Changing a Minibinder Against a Roadblock/LAMTOR2 Protein, Step by Step

The target is a Roadblock/LAMTOR2 domain-containing protein from Parachela, and the binder is a 77-residue minibinder.

Target sequence: MMTTTKATRDMLDVDESEIDEILSRIKSHKGVLGVMVLTQDGVILRSTLDDETAASYASVVHDLVSRTRHGVRDLDPGNDLSFLRIRTKKHEIMVAPDRDYLLIVIQNPNAKEGQQEVLRVRSVQESDEDSDRIPK

Starting binder, the first parent: MTPRERLILLRLQMQLEIVQELIVKQKKEFANPDAEKGIYYDPEGNRVSAAQYLRETLESREAMVAYLKEQIEKVLQ

Co-folded model of the target and the binder:
């Protein structure tokens, strides 16, 4: 929080409620365990994860992105990293970087399809944030 | 491109990756004959066959892919 300076606020021109909605929309998809938005310097702007887990993932991912971006540019100076997918034994870590932000999603690819659905209680975010359903 | 538009684009691209992966995993799961032994429901709570569940959810997810690609195109315009 001490690093939330003018520079951090200048990078965040987006309303905080819009960021929360973006995270919620991603989090509503099947198997998504967590979503985070970082600055390019690795500062956590928003996270759906507990603070300790978020800090650990942010630190590791930021370091990997920095090294990967450097490697991509070394191979071709006109190129840039656009997406990074890390598949581990337990889940996937997906990272979408750009100039201002890093968007990080952790998803369990082994979540089973809905074999028992009727008694599931939908969360408020699941039903309304499933805007990825095509309205009829 | 504004910072807002950049963040929206990142969200759309990430959702596209997520839904495409769900399609891949669903097809793989339902290629196993044991999937026919599962119990599946439509969104209204009616019991449906494995084949109907696969068809309807896959159709919905593929429609979502098309929608997300269209939205990405609009942002990049």
């Amino acid at each position: 929080m001490m690093t939330t300076t003018k520079a951090t606020r200048d990078m965040l021109d987006v309303d905080e409620s819009e960021i929360d909605e973006i995270l919620s929309r991603i989090k509503s998809h099947k198997g998504v365990l967590g979503v985070m938005v970082l600055t390019q310097d690795g500062v956590i702007l928003r996270s759906t994860l507990d603070d300790e887990t978020a800090a650990s993932y942010a630190s590791v991912v930021h370091d990997l992105v920095s090294r990967t971006r450097h490697g991509v540019r070394d191979l071709d100076p006109g190129n840039d990293l656009s997406f990074l997918r890390i598949r581990t034994k337990k889940h996937e870590i997906m990272v979408a970087p750009d100039r201002d932000y890093l968007l990080i999603v952790i998803q369990n690819p082994n979540a089973k399809e809905g074999q028992q659905e009727v008694l599931r209680v939908r969360s408020v975010q699941e039903s309304d944030e499933d805007s990825d359903r095509i309205p009829k | 491109m504004t910072p807002r538009e950049r963040l929206i684009l990142l969200r759309l691209q990430m959702q596209l990756e997520i839904v495409q992966e769900l399609i891949v995993k669903q097809k793989k799961e339902f290629a196993n004959p044991d999937a026919e032994k599962g119990i599946y429901y439509d969104p209204e709570g009616n019991r449906v066959s494995a084949a109907q569940y696969l068809r309807e959810t896959l159709e919905s997810r593929e429609a979502m892919v098309a929608y997300l690609k269209e939205q990405i195109e609009k942002v990049l315009q």

Every structure and every outcome below is a model's prediction; none of it has been measured in an experiment.

Q: Step 1 changes L7 on the binder's first helix, where it touches the target's V14, I22 and Y101. Is L7M expected to increase the affinity of the binder for the target?

A: No; no change is expected, and the parent stays. M7 still meets I22 and Y101, though not V14. One flexible nonpolar side chain replaces another of similar size, which probably explains the tie.

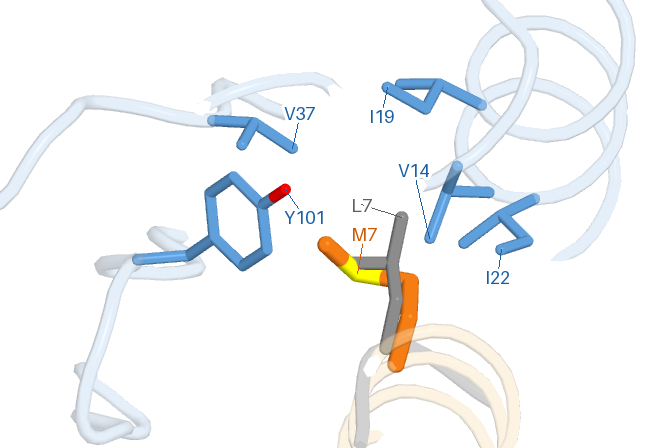
Close-up of L7M, with the old side chain gray, the new one orange and target residues including I22 and Y101 blue. Here and below, any dashes link polar atoms that lie close in one sampled model; only those that persist from model to model count as bonds in the text.

Q: Step 2 is Q15S. On the same helix, the binder's Q15 lies against the target's H29 and hydrogen-bonds to it. How does the change alter the way the binder recognises the target?

A: Recognition is predicted to worsen greatly, so Q15 stays. The model no longer places the complex with confidence, so new contacts can't be read. Serine is polar but short, and probably can't replace glutamine's reach towards H29.

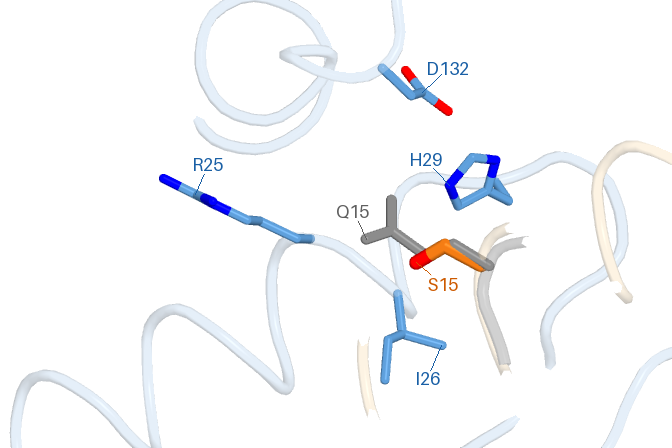
Close-up of Q15S, laid onto the earlier design's pose, with the target's R25, I26 and H29.

Q: Step 3 combines R4N, E17M and Q26Y. In the parent, R4 touches the target's V14 and E18 and forms a salt bridge with E18; E17 touches F83 and forms a salt bridge with R85; Q26 touches E113. True or false: the triple variant binds the target less tightly than the parent does.

A: True; it is predicted to bind far less tightly, and the parent stays. N4 hydrogen-bonds to the backbone of D15, M17 keeps F83, and Y26 finds no lasting partner. The pose shifts, and the binder's E29 loses E113. Two salt bridges disappear, a likely cost, but the three changes can't be judged separately.

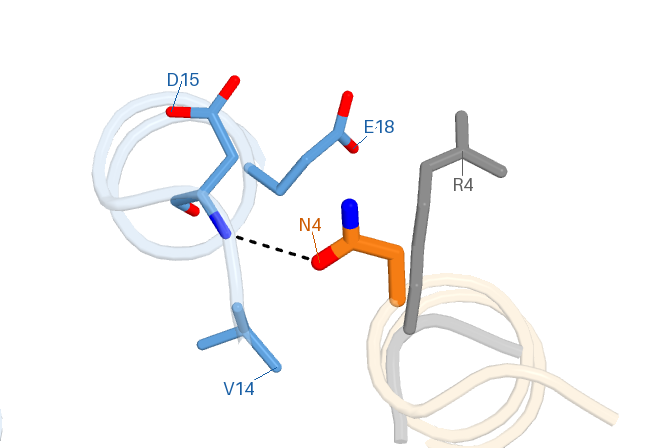
Close-up of R4N from the triple change, with the target's V14, D15 and E18.

Q: Step 4 is E17R, which reverses the charge of the residue touching the target's F83 and pairing with its R85. If we swap in this variant, does the binder hold onto the target any differently?

A: Yes, it is predicted to hold on better, and R17 joins the parent. R17 still touches F83, while the binder's E21 now pairs with R85. That new pairing may compensate for the lost one, but the contacts don't clearly explain a net gain.

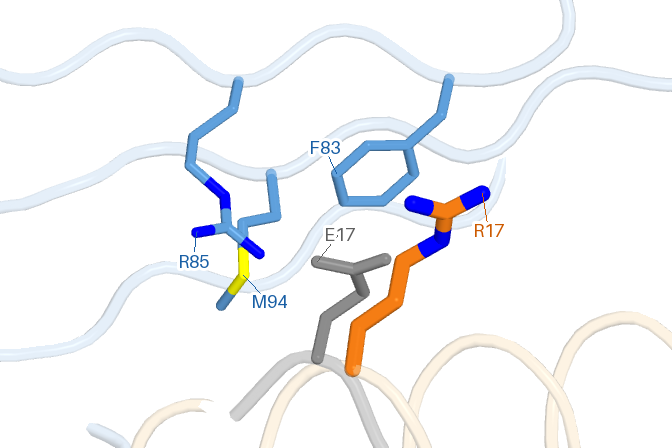
Close-up of E17R, with the target's F83, R85 and M94.

Q: Step 5 returns to L7, which in the new parent touches the target's I22, V37 and Y101. Could you please describe how the L7F variant fares against the target compared with the parent?

A: It is predicted to fare far worse, so L7 stays. No reliable placement emerges. Phenylalanine is also nonpolar, so its bulky, rigid ring is the likelier problem.

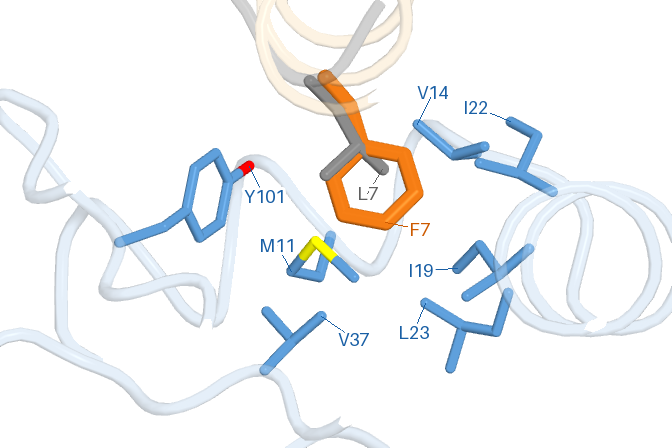
Close-up of L7F, with target residues including I22, V37 and Y101.

Q: Step 6 is R17K, at the position that now touches the target's F83. Is this change expected to increase the affinity of the binder for the target?

A: No; no change is expected, and R17 stays. K17 touches F83 as well. Both side chains are long and positively charged, which fits the tie.

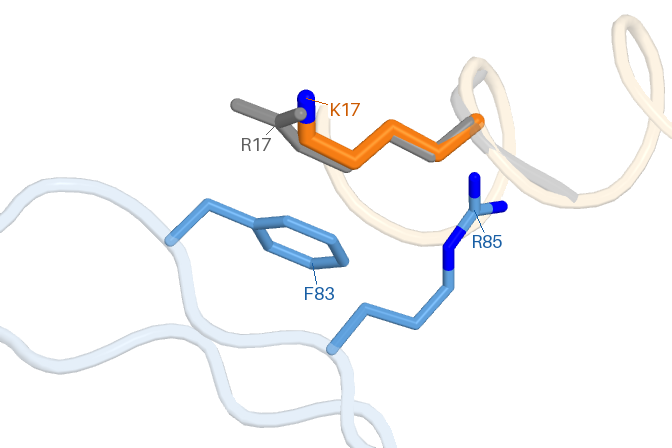
Close-up of R17K, with the target's F83 and R85.

Q: Step 7 is R11W. The binder's R11, on the first helix, lies against the target's I22, R25 and I26, with its positive charge near that of R25. How does the change alter the way the binder recognises the target?

A: Recognition is predicted to worsen greatly, and R11 stays. The model finds no dependable pose. Tryptophan removes the like charge but adds a large, rigid ring system, which probably doesn't fit here.

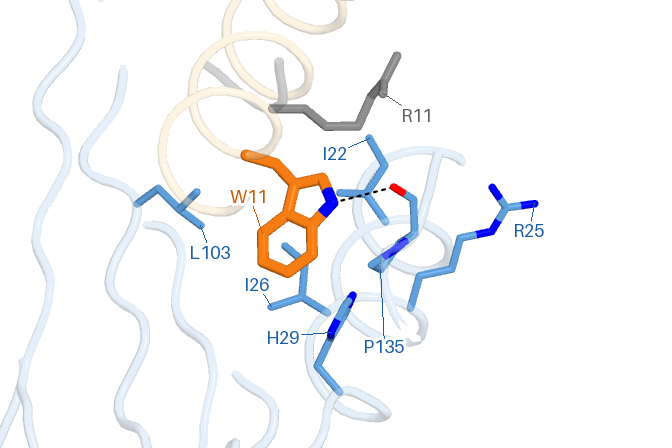
Close-up of R11W, with target residues including I22, R25 and I26.

Q: Step 8 is Q26R, at the binder residue that touches the target's E113. True or false: the Q26R variant binds the target less tightly than the parent does.

A: True; much weaker binding is predicted, and Q26 stays. R26 ends up near K30, another positive charge, rather than pairing with E113. The pose shifts, and E29 loses its hydrogen bond to the backbone of E113. Repulsion from K30 is a plausible cause.

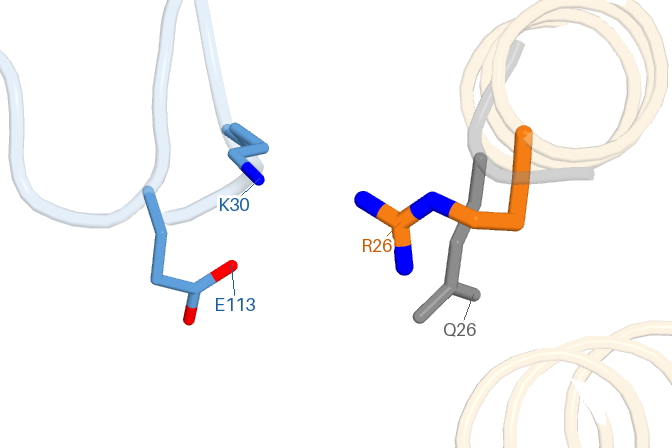
Close-up of Q26R, with the target's K30 and E113.

Q: Step 9 combines R4E, Q15E and F30E. In the parent, R4 touches the target's E18 and pairs with it, Q15 hydrogen-bonds to H29, and F30 touches E113. If we swap in this variant, does the binder hold onto the target any differently?

A: Yes, it is predicted to lose hold, and the parent stays. E4 now faces E18 with the same charge, and E30 has no steady contact. E15, however, keeps H29 and gains a salt bridge with R25. The like charges at position 4 probably hurt, but the changes came together, so none can be blamed alone.

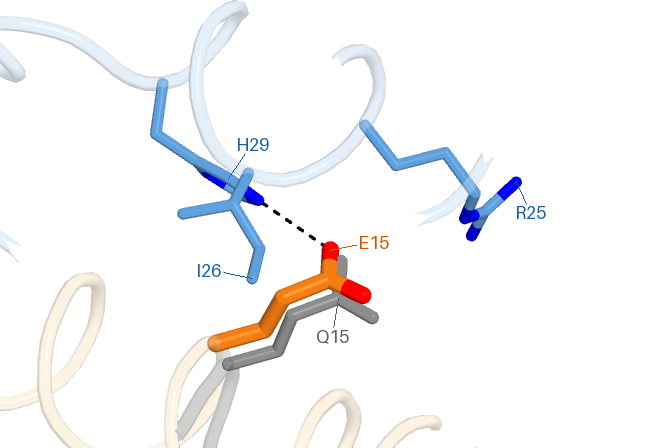
Close-up of Q15E from the triple change, with the target's R25, I26 and H29.

Q: Step 10 is R11M, at the position beside the target's I22, R25 and I26. Could you please describe how this variant fares against the target compared with the parent?

A: It is predicted to fare better, and M11 joins the parent. The pose shifts, and M11 meets I19, I22, L23, I26 and L103. A flexible nonpolar side chain suits these nonpolar neighbours, and the like charge near R25 is gone.

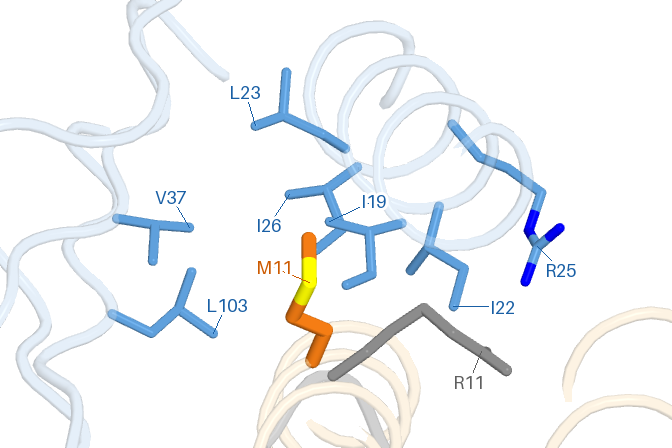
Close-up of R11M, with target residues including I19, I22, L23, I26 and L103.

Q: Step 11 combines L7D, K37Q and Y53A. In the parent, L7 touches the target's I19, V37 and Y101; K37, on the second helix, has no steady contact; Y53, on the third, touches E113 and hydrogen-bonds to it. Is the triple variant expected to increase the affinity of the binder for the target?

A: No; a large decrease is expected, and the parent stays. The pose can't be trusted, so no new contacts can be given. A negative charge at position 7 would sit poorly among nonpolar residues, but the other two changes could also contribute.

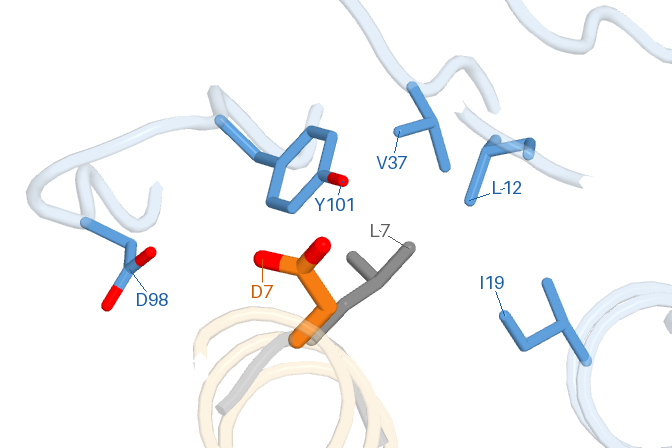
Close-up of L7D from the triple change, laid onto the earlier design's pose, with target residues including I19, V37 and Y101.

Q: Step 12 is Q15H. In this parent, Q15 touches the target's R25, I26 and H29 and hydrogen-bonds to both R25 and H29. How does the change alter the way the binder recognises the target?

A: Recognition is predicted to be unchanged, and Q15 stays. H15 still touches R25 and I26 and hydrogen-bonds to H29, but not to R25. Histidine is polar and large enough to keep most of these contacts, a likely reason for the tie.

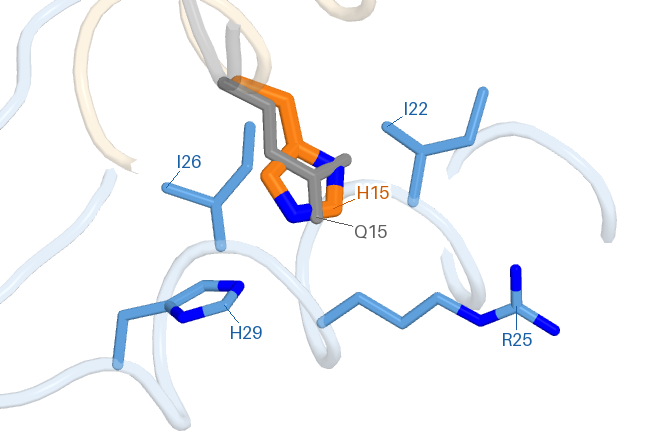
Close-up of Q15H, with the target's I22, R25, I26 and H29.

Q: Step 13 is E29D. The binder's E29, near the end of the first helix, touches the target's E113 and hydrogen-bonds to its backbone, although the two acids carry like charges. True or false: the E29D variant binds the target less tightly than the parent does.

A: False; binding is predicted to be roughly equal, and E29 stays. D29, one carbon shorter, has no steady contact with the target. Losing the hydrogen bond may be offset by easing the repulsion.

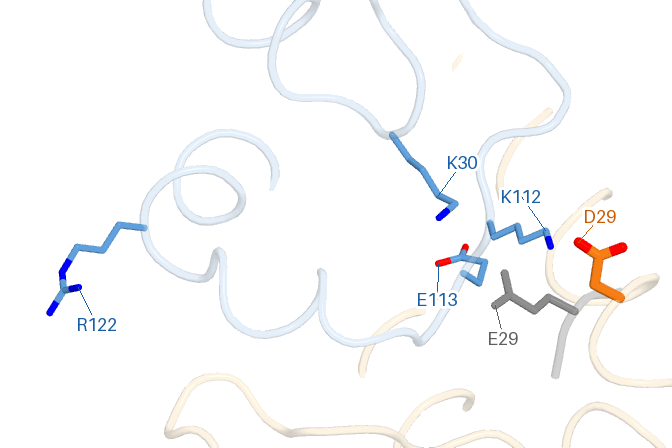
Close-up of E29D, with target residues including K30, K112 and E113.

Q: Step 14 is M14R. The binder's M14, mid-helix, touches the target's F83, M94, L103 and V105. If we swap in this variant, does the binder hold onto the target any differently?

A: Yes, it is predicted to lose hold badly, and M14 stays. The model is unsure where the binder sits. Placing a positive charge among nonpolar residues is the likely fault.

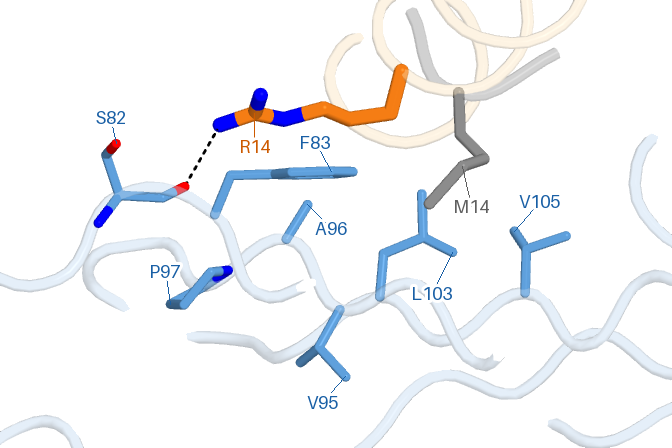
Close-up of M14R, with target residues including F83, L103 and V105.

Q: Step 15 combines Q15E, Q26L and L54F. In the parent, Q15 touches R25, I26 and H29 of the target and hydrogen-bonds to R25 and H29; Q26 touches E113; L54, on the third helix, has no steady contact. Could you please describe how this variant fares against the target compared with the parent?

A: It is predicted to fare better, and all three changes join the parent. E15 keeps its neighbours and forms a salt bridge with R25, L26 still touches E113, and F54 touches nothing steadily. The new charge pairing may help, but the gain can't be assigned to any one change.

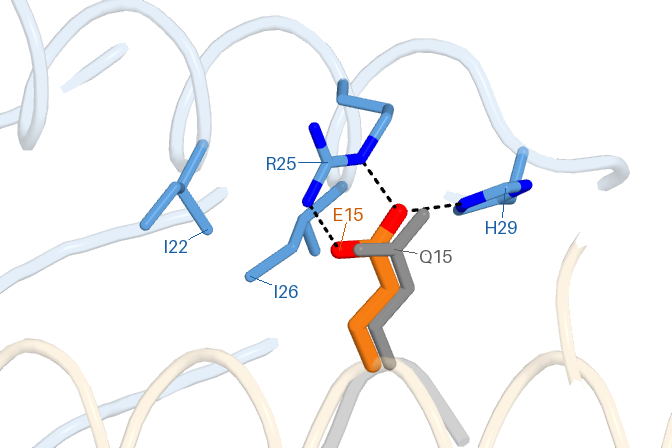
Close-up of Q15E from the triple change, with the target's I22, R25, I26 and H29.

Q: Step 16 is R17E. The binder's R17 touches the target's F83 and lies near the like-charged R85. Is this change expected to increase the affinity of the binder for the target?

A: No; no change is expected, and R17 stays. E17 pairs with R85 but no longer touches F83. One contact may simply be traded for another.

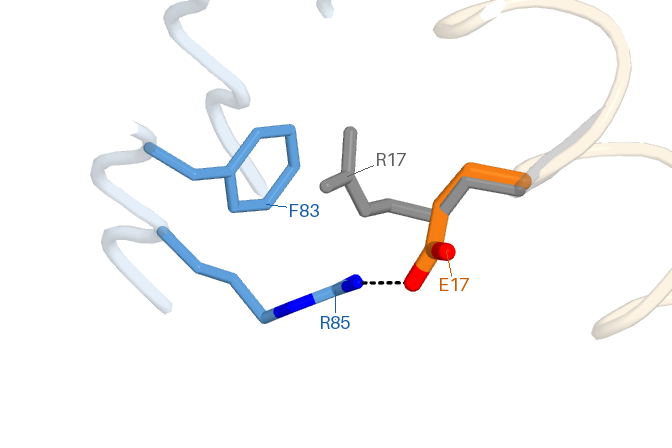
Close-up of R17E, with the target's F83 and R85.

The best design overall is therefore the parent from step 15, carrying E17R, R11M, Q15E, Q26L and L54F. It is predicted to bind far better than the starting binder.

Final binder: MTPRERLILLMLQMELRIVQELIVKLKKEFANPDAEKGIYYDPEGNRVSAAQYFRETLESREAMVAYLKEQIEKVLQ

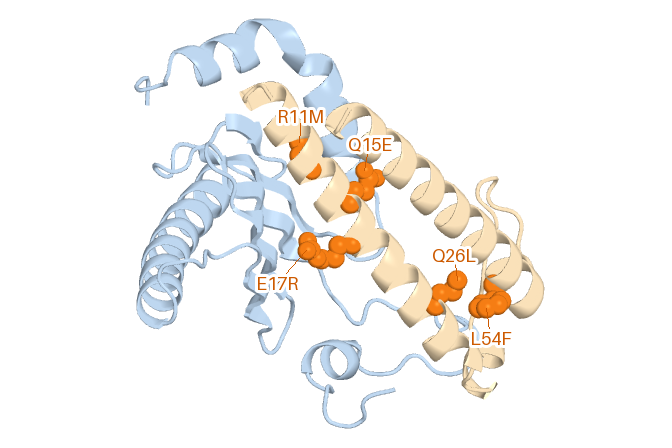
The whole final complex, target pale blue and binder pale orange, with side chains that differ from the start as orange spheres.

What does this target want from a binder? The predictions favor a first helix with a flexible, nonpolar face. Position 7 accepts leucine or methionine but not phenylalanine, and aspartate there appeared only in a failed combination. Position 11 favors methionine over arginine, and tryptophan fails. Position 14 should keep its methionine; arginine fails there.

Position 15 needs a polar side chain with enough reach for R25 and H29. Glutamine and histidine rank alike and serine fails; glutamate is promising, though tested only alongside other changes, once in a worse variant and once in a better one. At position 4, arginine matches the target's acidic D15 and E18, and both combinations that removed it did worse. R6, beside D98 and D100, looks similarly suited but was never varied.

Position 17 is forgiving: arginine beat glutamate in the early parent, yet the two tie in the final one. At position 26, avoid arginine near K30; leucine is acceptable within the winning combination. Position 29 tolerates a shorter acid. Above all, the predictions warn against bulky rings at positions 7 and 11, and against charge at position 14.